Target, ribose 1,5-bisphosphate phosphokinase PhnN: MFSASIERAQNEAPFPIRQGVFVAVAGPSGGGKDSVMAYARERLGNLAGEIVFARRIITRPFAPGGEEHDTRDVPTFEREEAAGAFALSWRANGLCYALPAALDEEMRSGGVVVANVSRAIIPALGERYAHIFPVIVTAPRGVLAERLSRRGRETRDEVLSRLARSEAGELDVPGALVIDNSGPLEQAGERFLEALRKAAAWSDVCDMV

Starting antibody Fv, with VH and VL each numbered sequentially: VH: EVQLQQSGAELVKPGASVKLSCTASGFTFTKYYMHWVKQRPEQGLEWIGRINLRNGDTKYDPKFQGKATITADTSSNSAYLQLSSLTSEDTAVYYCSRGSALLGLRYWGQGTLVTVSA VL: DIQMTQSPSSLSASLGGKVTITCKASQDISSYLAWYQHKPGKGPRLLIHYADNLQPGIPSRFSGSGSGRDYSFSISNLEPEDIATYYCLQSYYLYTFGGGTKLEIK

A model of the two together, with the target as the first chain:
């Protein structure tokens, strides 16, 4: 049972929204989701006008070199949540997270939306959007532990213990594309870029039926 | 290639109504939103409203409530802007545009000049 | 009901120079902002969407930045074809254009 709380916007239009493709990027800390997403974003060419990389709204301050996100303090976040400003919201690791309600309009316009999300919210996304393309960016546990131990106060063994406790459910996302990011970034980045090209092509074909 | 072809210039009298058209090609019509934008030289650009081309749902800037009516016809791949109770303030160029909130209004018609004159 | 305050309303600069135009929203718009170029006799042209994403085919001398309520648009290495009126457009709640900035090049 995930501890994350999932909140929905009030007065929502009928669901699921059948247009568009939502590329849900998930995976463990240290897996390099943001780097893989940035790699692909910079190399989209003409698709840059067709693919939205959504910014999450998070109750932590923006940090250089990390994910681009919008920031709210908790009272502001809670007021906006109650007012229906979010398509989805959830809690994890003592923080509040949201996707903005305007993503519904992007999806209804037949676009491709890419967002970093918790694995736990993918079922709720599927209730809101008919076409979810889940992508898990990860690496072997030893690689994750090495990357995470370089950040601070934990030893590699302490990180491995924490990762072992948190790895349950990684294979519980049926149909997900799993991208191993243990090697050079461009290998994982090119796989993700290929996935985005497929999502764009699929959305065009599906909407014609 | 995405194209939006607008109807020709209109010269109309105060108090009348006019209906402008925007015919689309090069994309799946019902997949997108169509927007209407008013351009007056001294007032700049103003967003009028938009329509969901799949289901006909509309939203308008409050300034155009009661003035503008946006419709679409999926059989002809066309969107329409009707302006009612015309005054001199309605003299402008009107554009249709395909776009969205986060990707912007990327494709534009050539514009239709409406002149309201006694 | 979001108001957009665009500054300045007009501006003159030299060829090869740099200009910056700002838009301030009446509330946080979460980077739901685009920049347009408009020349007489032509339809508007999208330059930047989602605050800082350059459209395909637009030169890299155009840029956007900002977050929350405060957004900026810059043109470097000004060229004669940059003479135009520039507009921001917020899309967080409905759509609202800024008042525009006429750019002249001396």
């Amino acid at each position: 049972m995930f501890s994350a709380s999932i909140e929905r916007a009030q007065n929502e239009a009928p669901f699921p929204i059948r247009q568009g493709v939502f590329v849900a990027v998930a995976g463990p800390s240290g897996g390099g989701k943001d780097s893989v997403m940035a790699y692909a974003r910079e190399r989209l060419g003409n698709l840059a006008g067709e693919i939205v990389f959504a910014r999450r709204i998070i109750t932590r301050p923006f940090a250089p070199g990390g994910e681009e996100h919008d920031t709210r303090d908790v009272p502001t976040f809670e007021r906006e949540e109650a007012a229906g400003a979010f398509a989805l919201s959830w809690r994890a690791n003592g923080l509040c997270y949201a996707l903005p309600a305007a993503l519904d309009e992007e999806m209804r316009s037949g676009g491709v939306v890419v967002a970093n999300v918790s694995r736990a919210i993918i079922p709720a996304l599927g209730e809101r959007y008919a076409h979810i393309f889940p992508v898990i960016v990860t690496a072997p546990r030893g690689v994750l532990a090495e990357r995470l131990s370089r950040r601070g106060r934990e030893t590699r063994d302490e990180v491995l213990s924490r990762l072992a406790r948190s790895e349950a459910g990684e294979l519980d996302v049926p149909g997900a594309l799993v991208i191993d990011n243990s090697g050079p970034l461009e290998q994982a980045g090119e796989r993700f870029l290929e996935a985005l090209r497929k999502a764009a092509a699929w959305s065009d074909v599906c909407d014609m039926v | 290639e995405v194209q939006l072809q607008q109807s020709g210039a209109e010269l109309v009298k105060p108090g009348a109504s006019v209906k402008l058209s925007c015919t689309a090609s090069g994309f799946t019509f019902t997949k997108y939103y169509m927007h209407w934008v008013k351009q007056r030289p001294e007032q700049g650009l103003e967003w009028i409203g938009r329509i969901n081309l799949r289901n006909g749902d509309t939203k308008y800037d409050p300034k155009f409530q009661g003035k503008a009516t946006i419709t679409a016809d999926t059989s002809s791949n066309s969107a329409y802007l009707q302006l009612s109770s015309l005054t001199s303030e309605d003299t402008a160029v009107y554009y249709c545009s395909r776009g969205s909130a986060l990707l912007g209004l990327r494709y534009w018609g050539q514009g239709t000049l409406v002149t309201v004159s006694a | 009901d979001i108001q957009m305050t665009q500054s300045p309303s007009s501006l003159s600069a030299s060829l090869g120079g740099k200009v910056t135009i700002t838009c301030k929203a009446s509330q946080d718009i979460s980077s739901y902002l685009a920049w347009y170029q408009h020349k007489p006799g032509k339809g508007p042209r999208l330059l930047i969407h989602y605050a800082d994403n350059l459209q395909p085919g637009i030169p890299s001398r155009f840029s956007g930045s900002g977050s929350g309520r405060d957004y900026s648009f810059s043109i470097s290495n000004l060229e004669p074809e940059d003479i135009a009126t520039y507009y921001c457009l917020q899309s967080y709640y409905l759509y609202t254009f800024g008042g525009g900035t006429k750019l002249e090049i001396k």

All structures, and every verdict on whether a substitution raised, lowered or preserved binding, were computed rather than measured.

## Candidate 1: VH N52M

The prediction for VH N52M listed its effect on binding as favorable. In CDR-H2, the asparagine had only grazed target R108. Methionine packed against it, and VH K31 gained packing on target S109. The longer, nonpolar side chain probably suited the aliphatic stem of the arginine in this pose. This became the best design so far.

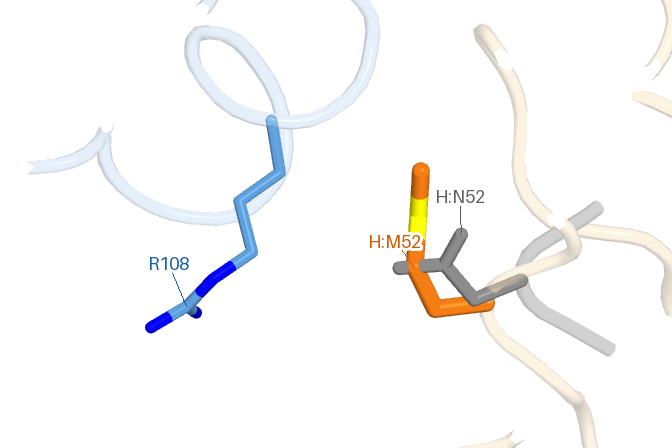
VH N52M beside target R108, with the old side chain gray, the new one orange and the target blue. Each close-up shows one of several predicted models, with close polar atoms joined by dashes; the text follows the consensus of the predictions, so the two can differ.

## Candidate 2: VH Y33K

Computed against the best design so far, VH Y33K came out negative for binding. The CDR-H1 tyrosine had rested on target E105 and R108. Lysine instead formed salt bridges with target E50 and D204, in a different pose. The new charge pairs apparently did not make up for the ring's packing, and the substitution was dropped.

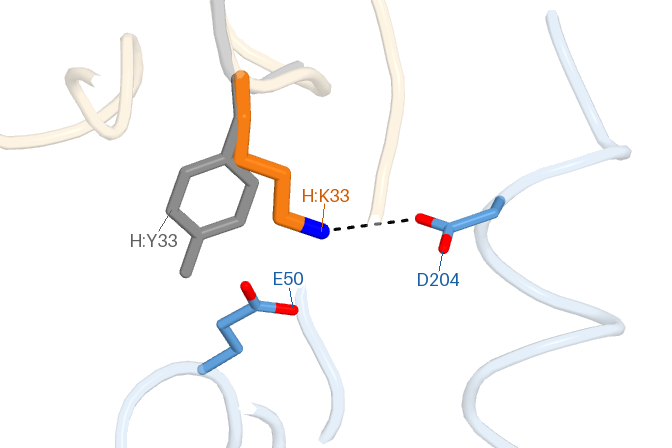
VH Y33K with target E50 and D204, the old binder overlaid on the new pose.

## Candidate 3: VL S30N

The binder was changed by VL S30N, with no net effect on predicted binding. Serine and asparagine both hydrogen-bonded to target R72 from CDR-L1, so either small polar group seemed adequate. VL Y50 gained a backbone hydrogen bond to target R55 without evident benefit. Serine stayed.

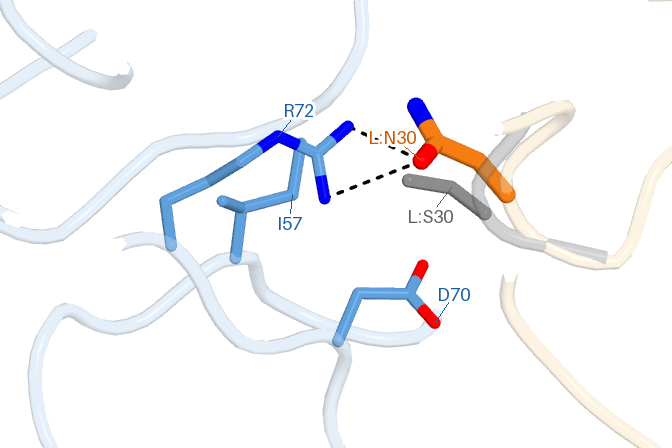
VL S30N with target I57, D70 and R72.

## Candidate 4: VH K31Y

For VH K31Y, the predicted effect on binding was strongly unfavorable. The CDR-H1 lysine had formed salt bridges with target D204 and D207 and packed against S109, G110 and D207. With tyrosine, the complex could not be modelled reliably. Losing a positive charge beside two aspartates was a plausible cause, and lysine was retained.

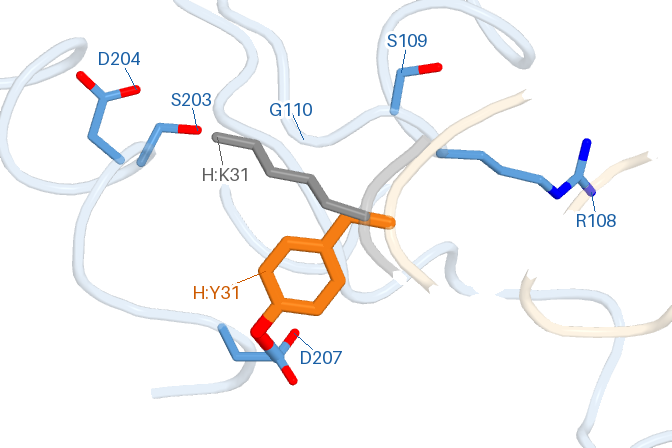
VH K31Y with target S109, G110, D204 and D207.

## Candidate 5: VL Y92N

Computed against the best design so far, VL Y92N was flat for binding. The CDR-L3 tyrosine had hydrogen-bonded to target R72 and E80, whereas asparagine found no lasting partner. VH K31 also lost its salt bridge to target D207, while VL Y50 gained a backbone hydrogen bond to target R55. The lost contacts appeared dispensable or compensated. The substitution was not kept.

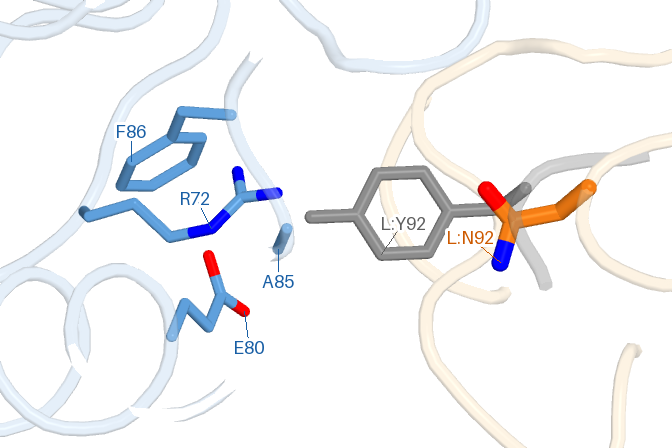
VL Y92N with target R72, E80, A85 and F86.

## Candidate 6: VH T28Y

VH T28Y was introduced, and no net change in modelled binding followed. The CDR-H1 threonine had brushed target D207 and M208, and tyrosine reached far enough to pack on M208. That contact seemed to be worth little, and threonine remained.

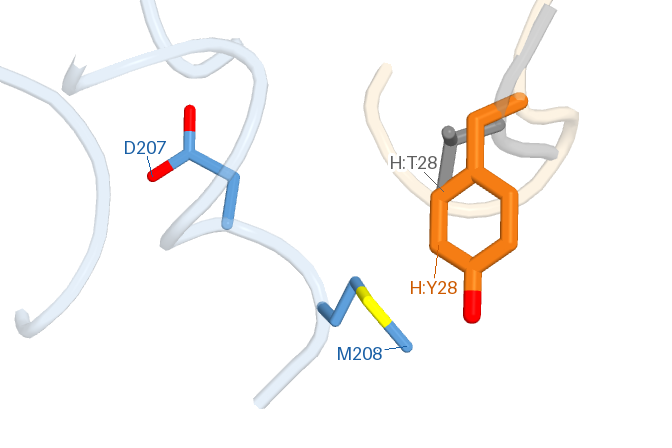
VH T28Y with target D207 and M208.

## Candidate 7: VH T28V

The prediction for VH T28V gave its effect on binding as null. Valine, shaped like threonine but lacking the hydroxyl, also turned a glancing contact into packing on target M208. Similar results for three side chains suggested a tolerant position. Valine was not carried forward.

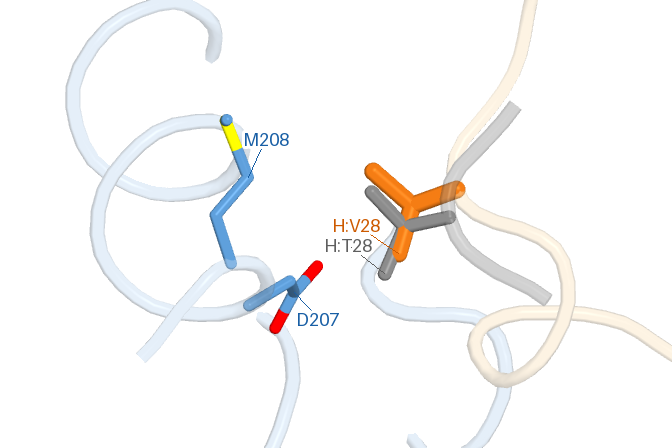
VH T28V with target D207 and M208.

## Candidate 8: VL S31A

VL S31A was computed against the best design so far, and the outcome for binding was flat. The CDR-L1 serine had hydrogen-bonded to target R55, while alanine only skimmed R55 and D70. The hydroxyl's bond therefore appeared to contribute little. Serine was left in place.

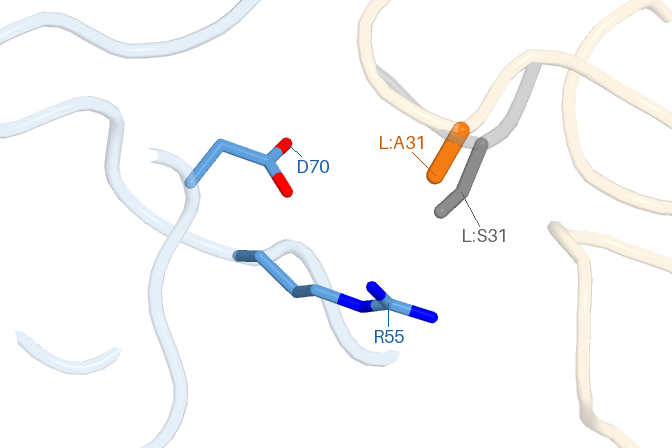
VL S31A with target R55 and D70.

## Candidate 9: VH N55S + VL Y92D

The binder was changed by VH N55S + VL Y92D, and predicted binding was impaired. VH N55 in CDR-H2 had hydrogen-bonded to target E12, and VL Y92 to target R72 and E80. No dependable pose emerged for the pair. Serine may have been too short to reach E12, or aspartate may have been repelled by E80, but neither substitution was tested alone. Both were dropped.

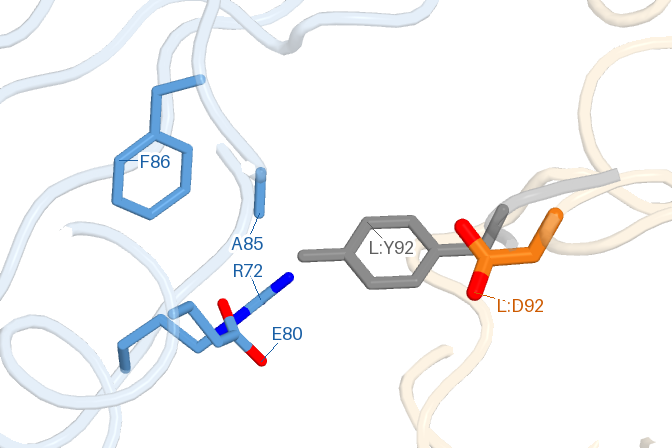
VL Y92D with target R72, E80, A85 and F86.

## Candidate 10: VH S100A

The predicted effect of VH S100A on binding was unfavorable. The CDR-H3 serine had hydrogen-bonded to target E106, and with alanine the binder's placement became uncertain. Since only a hydroxyl was removed, its bond to the carboxylate probably helped to seat the loop. Serine was kept.

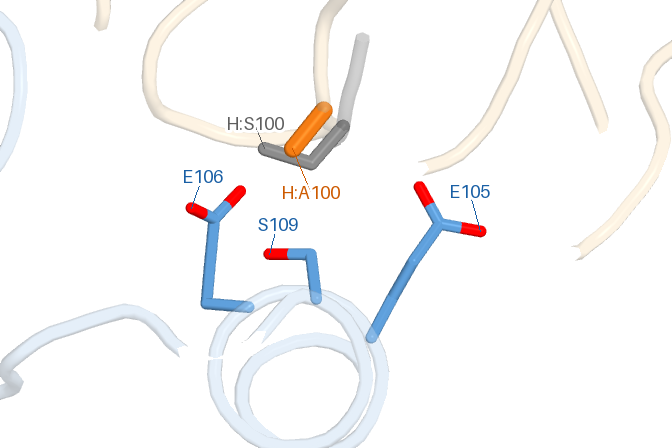
VH S100A with target E105, E106 and S109.

## Candidate 11: VH S100L

Computed against the best design so far, VH S100L was negative for binding. Leucine traded the hydrogen bond for packing on target E50 and E106, and the pose moved. VH R54 gained a salt bridge to target D207, but VH K31 lost its own, and VH A101 lost a backbone hydrogen bond to target E105. As with alanine, the missing hydroxyl was the likely cost. Leucine was set aside.

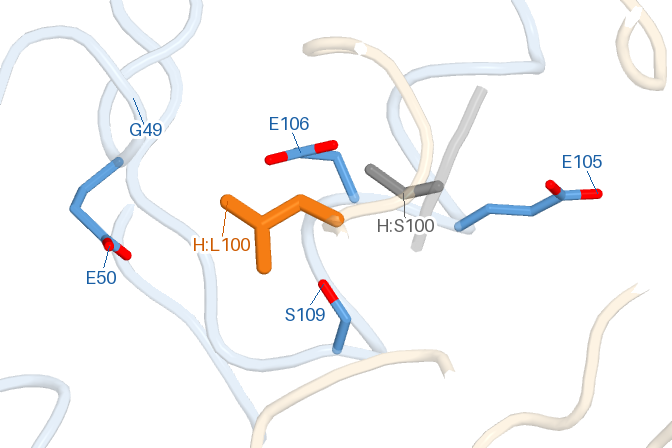
VH S100L with target E50, E105, E106 and S109.

## Candidate 12: VH R54G

The binder received VH R54G, with no net effect on expected binding. The CDR-H2 arginine had packed on target E12 and Q19 and formed a salt bridge with E12. Glycine held no stable contact, although VL Y32 gained a hydrogen bond to the backbone of target A102. The salt bridge may have barely repaid the cost of ordering and desolvating a long, charged side chain. Arginine stayed.

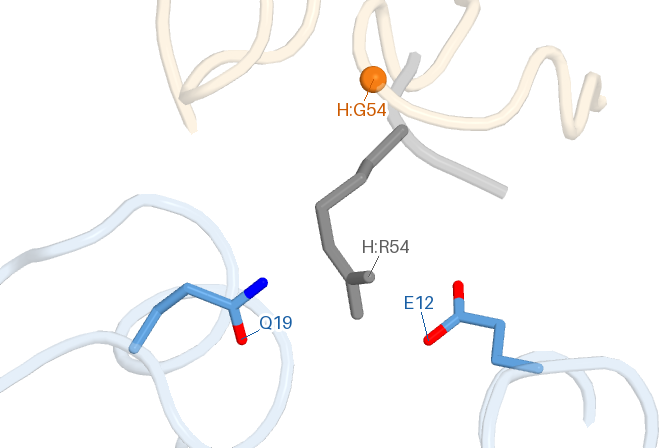
VH R54G with target E12 and Q19.

## Candidate 13: VH K31L + VL D28S

The prediction for VH K31L + VL D28S listed the effect on binding as strongly unfavorable. VH K31 had formed salt bridges with target D204 and D207, and VL D28, in CDR-L1, with target R72. With both charges gone, no trustworthy pose was obtained. The result echoed VH K31Y, but the share due to each substitution was unknown. Neither was kept.

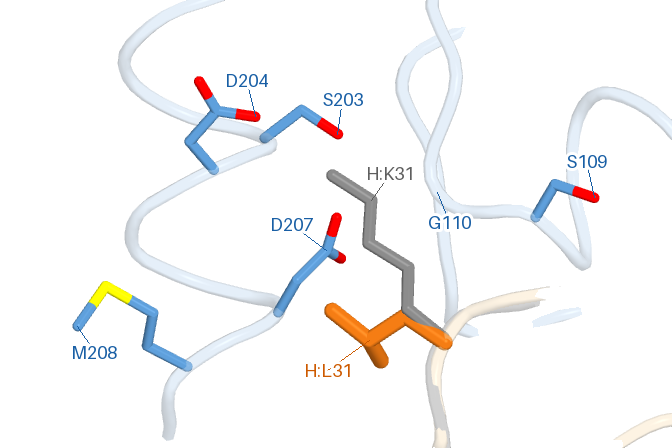
VH K31L with target S109, G110, D204 and D207.

## Candidate 14: VH Y33F

Computed against the best design so far, VH Y33F was strongly positive for binding. Tyrosine had packed on target E105 and R108, while phenylalanine lay against E105 and S109 in a shifted pose. VH Y32 gained a backbone-to-backbone hydrogen bond with target S109, VH R98 a salt bridge with target E50, and VH R106 a hydrogen bond to the backbone of target N46. VH K31 lost its contacts with target S109 and D207.

Removing the hydroxyl may have let the ring settle without burying a polar group, bringing the CDR-H1 backbone within bonding distance. This became the best design so far, carrying VH Y33F + N52M.

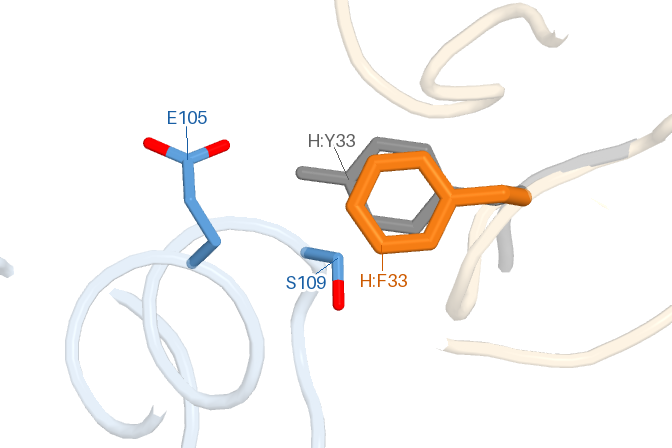
VH Y33F with target E105 and S109, the old binder overlaid on the new pose.

## Candidate 15: VH Y32H + VH M52N

The binder was changed by VH Y32H + VH M52N, and predicted binding was enhanced. In CDR-H1, histidine kept the backbone bond with target S109 but gave up the tyrosine's contacts with target E50 and G111. The restored asparagine exchanged methionine's packing on target R108 and S109 for hydrogen bonds to target Q19 and the R108 backbone. The pose shifted again: VH K31 replaced VH R98 as the salt-bridge partner of target E50, and VH F33 added packing on target R108.

Methionine had been preferred earlier, so the better residue at VH 52 may depend on its neighbors and the pose. Alternatively, histidine may have outweighed a cost of the reversion. The effects were not separated, and both substitutions were carried forward.

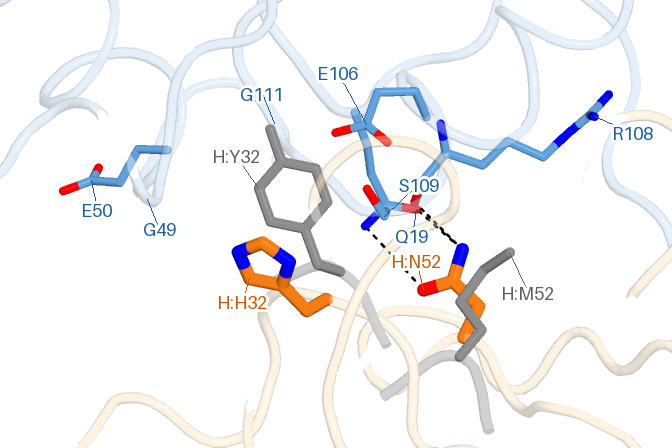
VH Y32H + VH M52N with target Q19, E50, R108, S109 and G111.

## Candidate 16: VL S31K

For VL S31K, the computed effect on binding was strongly unfavorable. Serine's hydrogen bond to target R55 gave way to a positive charge close to that arginine. The pose moved, and CDR-H2 lost contacts from VH N52 to target Q19 and from VH D57 to target N11 and A13. Since alanine had been tolerated earlier, repulsion or bulk was a likelier cause than the lost hydroxyl. Lysine was rejected.

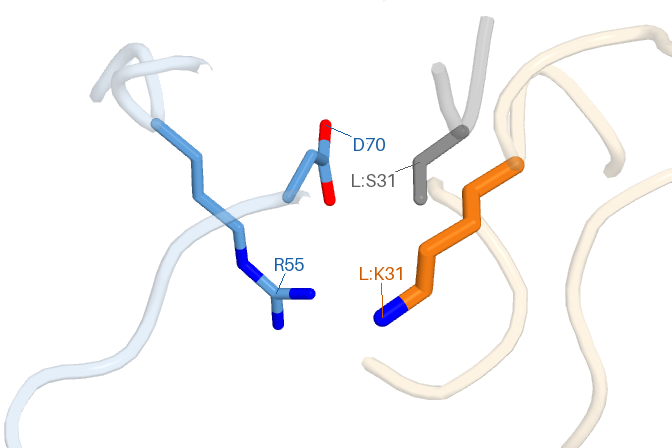
VL S31K with target R55 and D70.

## Candidate 17: VH F33L

Computed against the best design so far, VH F33L came out negative for binding. Leucine packed on the same target residues, E105, R108 and S109, so its partners alone did not explain the result. Nearby, VH H32 lost its backbone bond with target S109, and VH K31 exchanged target E50 and G110 for S203. A flat ring may have positioned CDR-H1 better than a branched chain. Phenylalanine was retained.

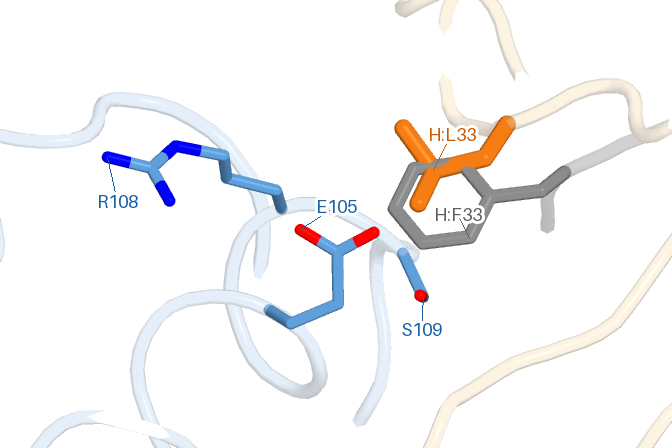
VH F33L with target E105, R108 and S109.

## Final design

The best design overall was candidate 15: VH: EVQLQQSGAELVKPGASVKLSCTASGFTFTKHFMHWVKQRPEQGLEWIGRINLRNGDTKYDPKFQGKATITADTSSNSAYLQLSSLTSEDTAVYYCSRGSALLGLRYWGQGTLVTVSA VL: DIQMTQSPSSLSASLGGKVTITCKASQDISSYLAWYQHKPGKGPRLLIHYADNLQPGIPSRFSGSGSGRDYSFSISNLEPEDIATYYCLQSYYLYTFGGGTKLEIK

With VH 52 back to asparagine, it differed from the start only by VH Y32H + Y33F. Its predicted binding was far better, and its interface was modelled with confidence.

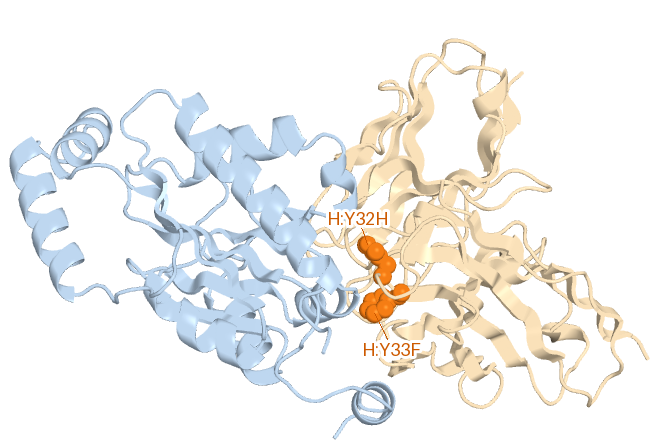
The final complex, with the target pale blue, the binder pale orange and the side chains that differ from the start as orange spheres.

## What the predictions favored

The predictions favored phenylalanine at VH 33 against target E105, R108 and S109, lysine at VH 31 near target E50 and D204, and a small hydrogen-bond donor, serine, at VH 100 facing target E106. Histidine at VH 32 and asparagine at VH 52 were favored as a pair. VL 31, beside target R55, was best kept small and uncharged.

The modelled interface also rested on nonpolar packing of VH L102, VH L103 and VL Y50 around target V52, and on salt bridges from VH R50 to target E105, VL D28 to target R72 and VL D52 to target R55. None of these was tested alone. VH 28, VH 54, VL 30 and VL 92 tolerated the single substitutions tried on an earlier design.

The predictions argued against removing the charge at VH 31, the ring at VH 33 or the hydroxyl at VH 100, and against placing a long, positive side chain next to target R55.